# Mutating a minibinder against a DUF427 domain-containing protein

The target was a DUF427 domain-containing protein from Alphaproteobacteria: MNTQSTNTPFAEVEGAIRSPANPNHFMVVQNVEKRVRMYVGDLLVADTTKALRVIEMSHHAYEPRFYIPGEDILADLTKTDTATHCPLKGDASYFSIDGVEMGWRYTPLEFAHILEGHYSFWGLQIRIVEGE

The starting design was a 78-residue minibinder: MEEDIEIPKDVIDEVALLIKLASKVPEVSKEDLIKNLRFIAYRYVGSDPKAFKKVIKKFLEMAGYPDVDVDDVSPPFQ

Predicted complex (target, then binder):
Amino acid sequence: MNTQSTNTPFAEVEGAIRSPANPNHFMVVQNVEKRVRMYVGDLLVADTTKALRVIEMSHHAYEPRFYIPGEDILADLTKTDTATHCPLKGDASYFSIDGVEMGWRYTPLEFAHILEGHYSFWGLQIRIVEGE
Amino acid sequence: MEEDIEIPKDVIDEVALLIKLASKVPEVSKEDLIKNLRFIAYRYVGSDPKAFKKVIKKFLEMAGYPDVDVDDVSPPFQ
């Protein structure tokens, strides 16, 4: 058993990308080897065979997320005034589709550069279809 | 669709990875892990009650929670 029992345990995970500010904040990024499509209602907003899957942990388990390369985004994205910062991933810019803010992308920190040029989306309005 | 719901291997592998990573973070509770299993199941089959219950039952078994009553685990966003 390799779990740590100290006050600030550092989880040992092969291939993890870790926040230097909090080593217990990390993610594992996988290439998704099948087609991923995303819809808002009947609108196809993304269609890719190059999605990334991000599984992220800190003191909580985060919902796994798809990150879509920008060339495979099919909807018109409008940048909003919302911006946030993640010590693991970098500064996030946010985007709306048809006036509803539902997307983001990072300007990634150096160690999270794999996320460069990738968008993710959240919310009930997103329907995801995996495979053909 | 009640019959033989086949969960794709890559969905099974995603769930297995989530469970493995959660096991390395002692602060992740059973409830927190189940919450994320609900999201994966919903992403795969939506909120159809029969399909969701079959899929979440499989995920609960994988996580080591076979005793959790699937009728107590609803799709997210209700």

The site combined several strands of the target with neighbouring loops. The binder's first helix laid L17 and L21 on a hydrophobic patch that included target F26, V28, I55 and M57, while D10 and E14 paired with target K34 and R53. A connecting loop and the second helix followed the target loop from H59 to P64. Farther along, R43 reached target E130, and F77 in the binder's tail rested on target L124.

All structures and binding effects described here were computed, not measured. Target residues are always identified as such; all others belong to the binder. Each mutant was made from, and compared with, the best design so far.

## The target loop around A61 and its surroundings

The first mutant was D32Y/N36L/R43I. D32 had hydrogen-bonded to the backbone of target A61, N36 to the backbone of target A61 and E63, and R43 had formed a salt bridge with target E130. Predicted binding was greatly reduced, and the binder could not be placed reliably. Replacing three polar anchors with more hydrophobic groups probably cost too much, though their individual shares were unknown.

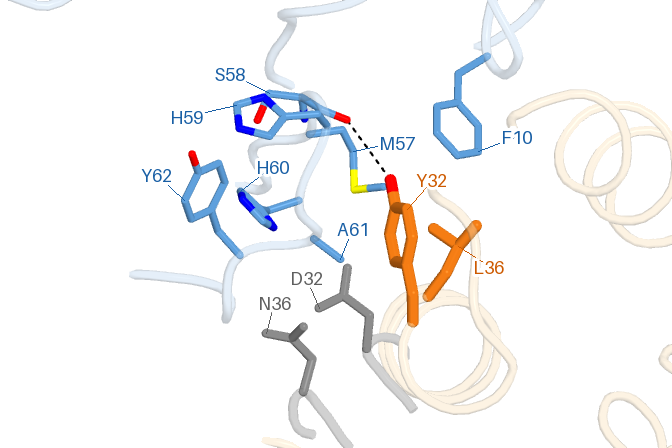
D32Y and N36L near target H60, A61 and Y62, with old side chains in gray, new ones in orange and target residues in blue. Here and below, any dashes link polar atoms that lie close in one sampled model; the description keeps to bonds found in a majority of the models.

A22R put a long, charged side chain on the first helix, where alanine had only grazed target M57. Predicted affinity fell. Arginine made no more of that contact, while E27 lost target H59 and D32 lost both its packing on target H60 and its backbone hydrogen bond. Accommodating arginine may have disturbed the fit along the target loop.

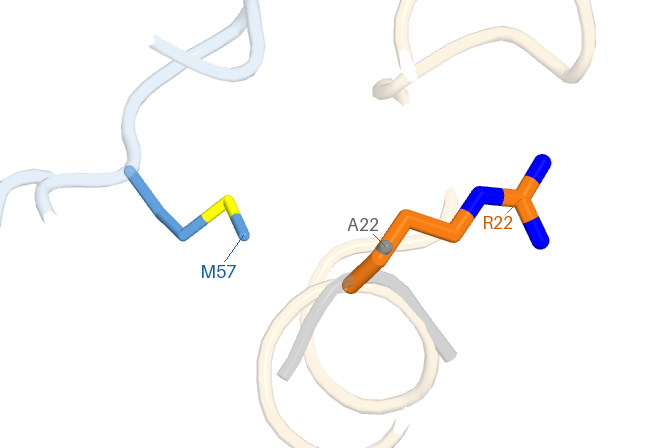
A22R beside target M57.

V28T changed a valine in the binder's connecting loop that had rested against target H60 and A61. The mutant was a poorer predicted binder. Threonine only skimmed the target from M57 to A61. Because the two side chains are similar in shape, trading a methyl for a hydroxyl probably weakened a useful nonpolar contact.

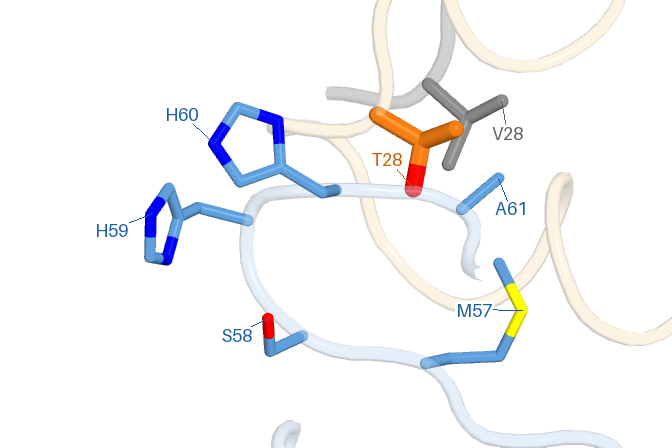
Binder V28T alongside target residues M57 to A61.

L17E/A22F/V28Y altered the leucine lying on target I55, the alanine near target M57 and the valine against target H60 and A61. The result was a large predicted loss, with no dependable bound arrangement. A charge on the hydrophobic patch, crowding by two aromatic rings, or both could have been responsible.

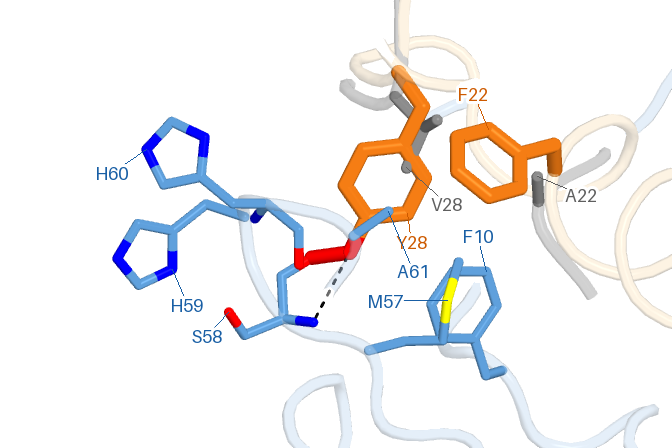
Binder V28Y and A22F near target M57, H60 and A61.

In L21I/D32Y/N36R, the two residues bonded to the target loop's backbone changed together with L21, which had touched target V13, F26, V28, I55 and M57. The modelled interaction became much weaker, and the binder's position was uncertain. Tyrosine and arginine may have been too large for such a close approach to the backbone, although isoleucine could also have contributed.

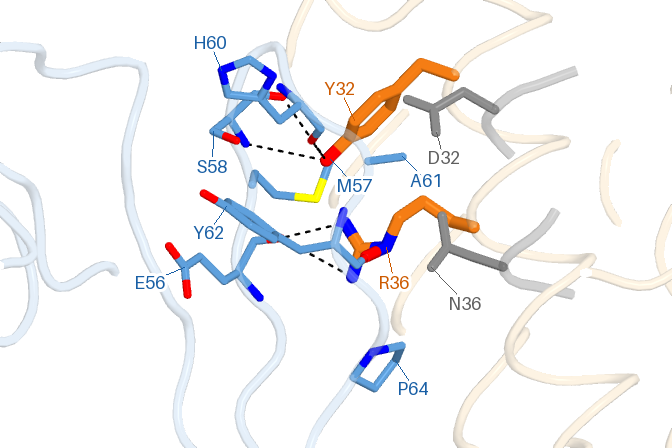
N36R and D32Y near target H60, A61, Y62 and P64.

F39I replaced a ring on the second helix that had leaned on target E63. Predicted binding was essentially unchanged, so F39 was retained. Isoleucine kept the same contact, and L18 gained one with target I55, suggesting that position 39 did not require an aromatic side chain.

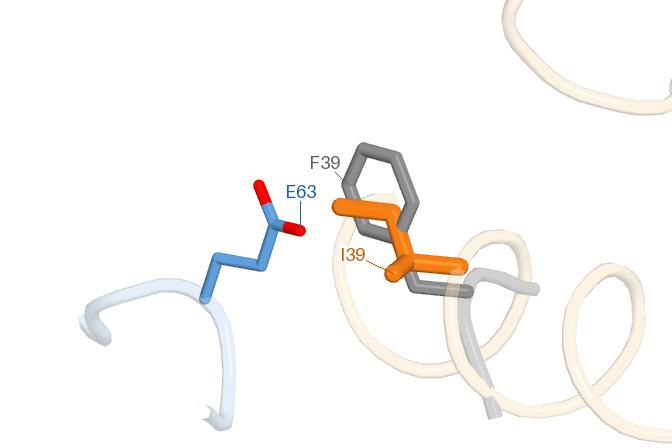
F39I beside target E63.

## The target strands and their margins

L18K/D32A/F77A affected three regions: L18 had lightly brushed target I55 and M57, D32 had held target H60 and A61, and F77 had covered target L124. Predicted affinity fell steeply, and no convincing complex emerged. The mutant added a charge near hydrophobic residues and shortened two contacting side chains, so it could not single out a cause.

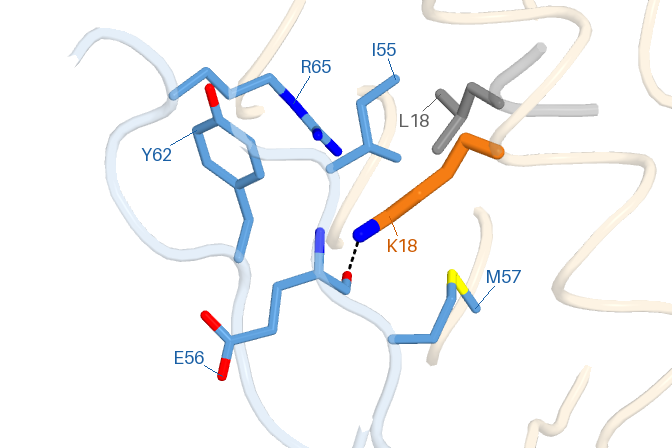
L18K in the triple mutant, near target I55, M57 and Y62.

Next came E14Q/P26E/R43W. E14 had paired with target R53, P26 had made no lasting contact, and R43 had lain across target F66 and I128 while pairing with target E130. This was a far poorer predicted binder, without a trustworthy placement. Removing both charged partners, introducing a bulky indole and freeing the loop from proline's constraint were all plausible causes.

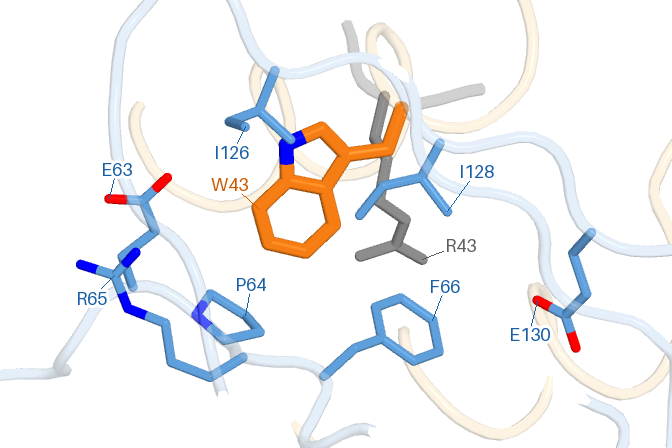
R43W among target F66, I128 and E130.

L18K was then made alone, at the leucine bordering target I55 and M57. Predicted binding was sharply reduced, and the bound geometry was again unresolved. This mutation was therefore sufficient for a large predicted loss without D32A or F77A. Lysine probably paid a heavy price for shedding water beside the hydrophobic patch, or unsettled the binder's own packing. A light contact did not mean that a position was free to vary.

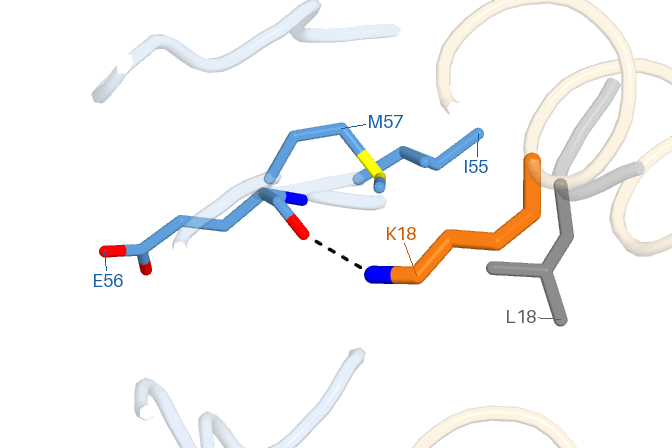
L18K alone, near target I55, E56 and M57.

D10E/L21A/D32E lengthened the aspartates that had met target K34 and the target loop, and shortened the leucine at the centre of the patch. The modelled interaction got weaker. E10 kept its salt bridge, and E32 hydrogen-bonded to target H60 instead of the target backbone, but A21 reached only target F26 and M57. R43 also lost its salt bridge. New contacts from L17, L18 and K20 apparently did not compensate.

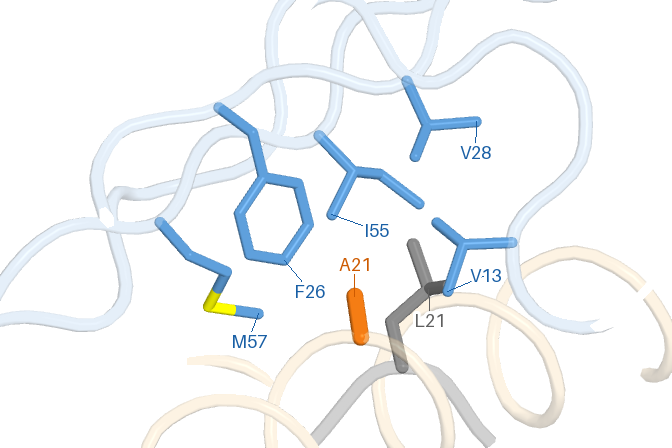
L21A in the triple mutant, facing target V13, F26, V28, I55 and M57.

## The target loops and the central patch

N36H placed a ring where asparagine had hydrogen-bonded to the backbone of target A61 and E63. It brought a predicted loss. Histidine kept only the bond to target A61 and spread over target Y62 and E63, while I40 came away from target P64. The larger side chain may have kept the second helix from seating closely.

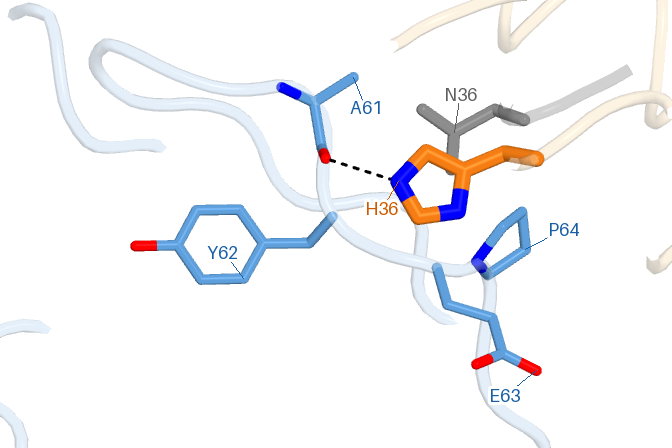
N36H against target A61, Y62, E63 and P64.

At the end of the first helix, K24R changed a lysine that had touched target V13. Predicted affinity stayed about level, and the mutation was not carried forward. Arginine lay against target F10 instead, and A22 gained contact with target M57. Repulsion from nearby target R18 may have offset any benefit.

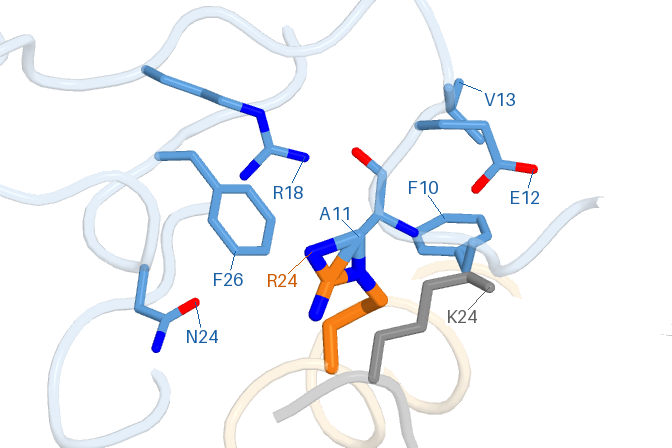
K24R near target F10, V13 and R18.

L21A on its own trimmed the leucine that had spanned the hydrophobic patch. Predicted binding was reduced. Alanine retained target F26 and M57 but no longer reached target V13, V28 or I55. Elsewhere, A22 met target M57 and D10 lost its packing against target K34. Poorer coverage of the patch was the likely cause, and probably mattered in D10E/L21A/D32E too.

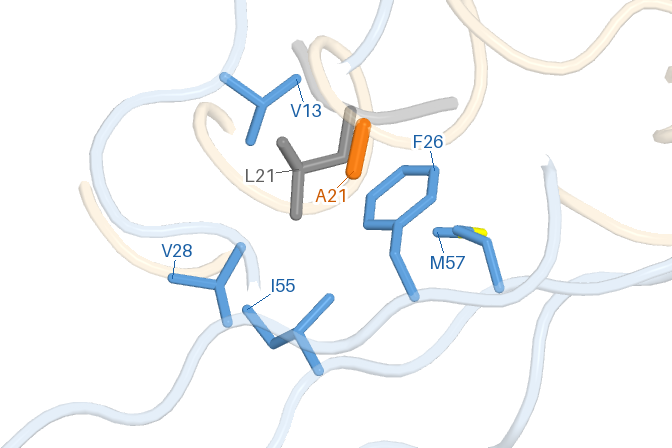
L21A alone, facing target V13, F26, V28, I55 and M57.

D10P removed an aspartate early in the first helix that had paired with target K34 but also sat near the negative charge of target E130. The modelled interaction was about as strong as before, and D10 stayed. Proline rested on target E130, L18 met target I55, and the salt bridges from both positions 10 and 43 disappeared. Those bridges may have been worth little, or new packing and reduced repulsion may have balanced their loss.

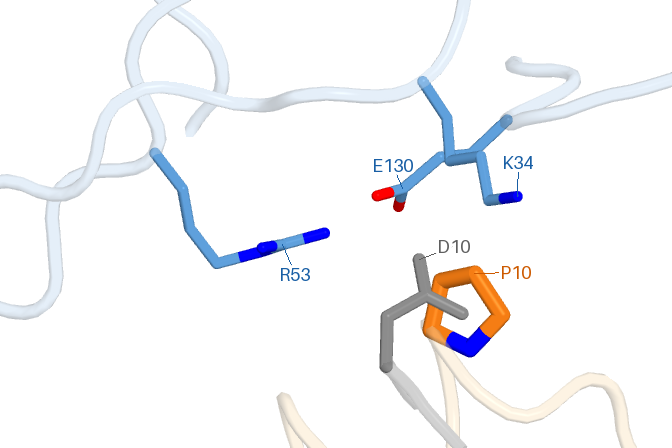
D10P near target K34, R53 and E130.

E14S/L21F/V28I changed the partner of target R53, the central leucine and the valine against target H60 and A61. Predicted affinity dropped. Serine touched target R53 without a salt bridge, phenylalanine kept leucine's partners, and isoleucine additionally reached target M57. The binder shifted, gaining contacts through L18, A22 and N36 while losing some through V25, D32 and F39. Either the missing charge pair or the added bulk could have accounted for the result.

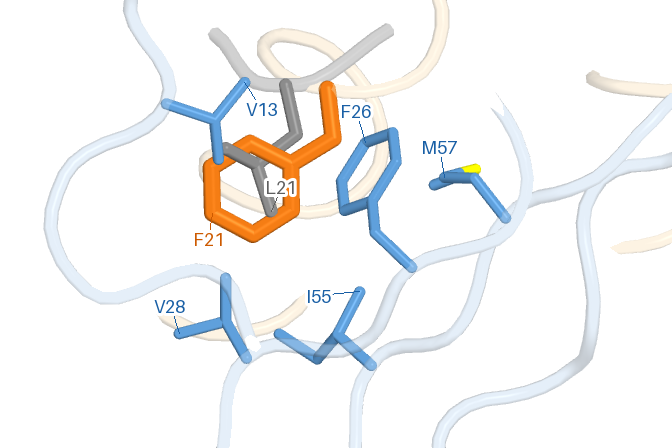
L21F against target V13, F26, V28, I55 and M57.

N36T substituted threonine for the asparagine bonded to the backbone of target A61 and E63. Predicted binding improved, and this mutant became the best design so far. Threonine kept the bond to target A61 and packed against target E63; A22 gained target M57, while D32 stopped packing on target A61. Histidine had retained the same hydrogen bond with the opposite outcome, so threonine's compact shape probably suited this loop better.

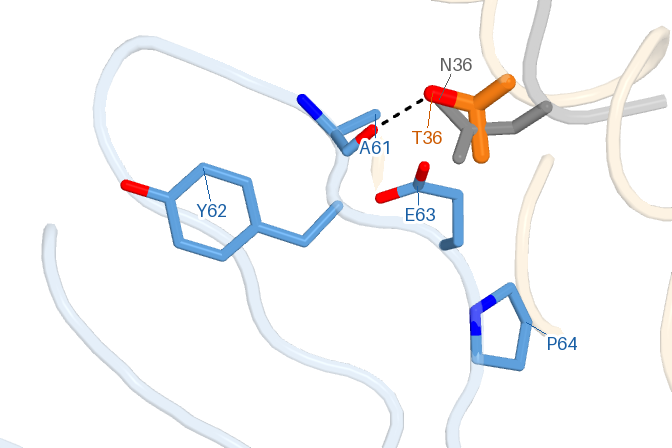
N36T against target A61, Y62, E63 and P64.

## The flank around target L124 and the adjoining strands

V11I/S74P/F77G was added to the design carrying N36T. Neither V11 nor S74 had made a persistent contact, whereas F77 in this design lay on target W122 and L124. Predicted affinity rose, and all three mutations joined the best design so far. I11 only brushed target E130, P74 still lacked a steady partner, and G77 scarcely reached target L124. Y42 now packed on that leucine, while L17 lost a contact with target Q30. The tail may have rearranged favorably, but the contacts did not clearly explain the gain, and no single mutation could be credited.

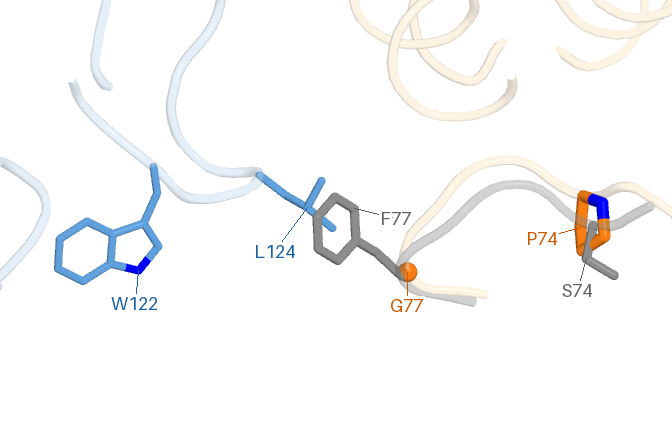
F77G and S74P with target W122 and L124.

L17M/K24L/R43N was built on that design, in which L17 touched target I55, K24 touched target F10, and R43 engaged target F66, I128 and E130. The modelled interaction got far weaker, and the mutant was set aside. Methionine preserved the contact with target I55, but leucine only grazed target F10 and V13, and asparagine kept just a faint contact with target I128. Losing packing at both ends of the site, along with a salt bridge, was a likely explanation, though the effects were not separated.

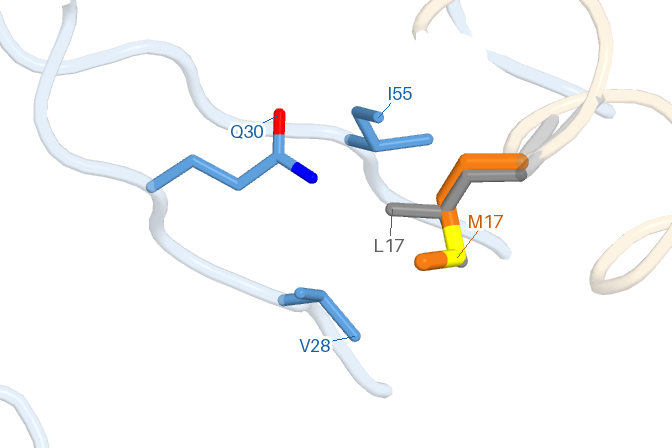
L17M near target V28, Q30 and I55.

## The whole interface

The best design overall carried V11I/N36T/S74P/F77G. It had a confidently modelled interface and was a far better predicted binder than the starting design.

Its sequence was: MEEDIEIPKDIIDEVALLIKLASKVPEVSKEDLIKTLRFIAYRYVGSDPKAFKKVIKKFLEMAGYPDVDVDDVPPPGQ

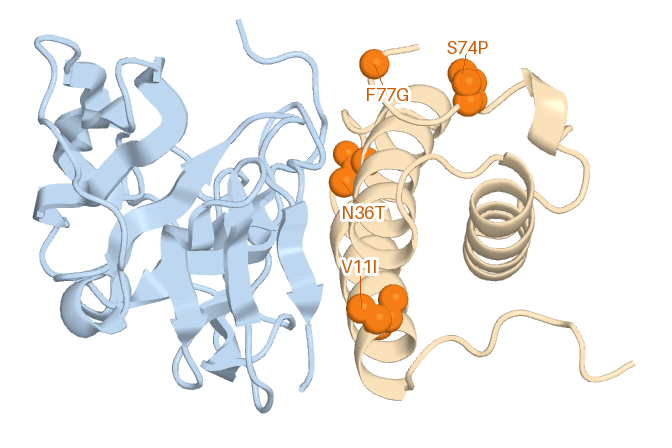
The final complex, with the target in pale blue, the binder in pale orange and side chains that differ from the start as orange spheres.

On the target strands, the predictions favored a hydrophobic helix face, with leucine at 21 covering target F26, V28, I55 and M57, flanked by L17, L18 and a small A22. Shortening L21 to alanine or introducing a positive side chain at 18 or 22 reduced predicted binding, most severely at 18.

Along the target loop, they favored a nonpolar valine at binder position 28 and compact hydrogen-bonding residues facing the backbone of target A61. At 36, threonine was preferred to asparagine, and asparagine to histidine. D32 shared that backbone partner, although it was only ever mutated alongside other residues.

At the margins, the best design kept E14 against target R53 and R43 across target F66, I128 and E130, again with support only from combined mutations. Positions 10, 24 and 39 each tolerated a substitution, and the tail did not need F77 in a design where Y42 and P76 covered target L124. Overall, the predictions favored keeping the central patch filled and free of charge, and avoiding extra bulk where the binder approached the target's backbone.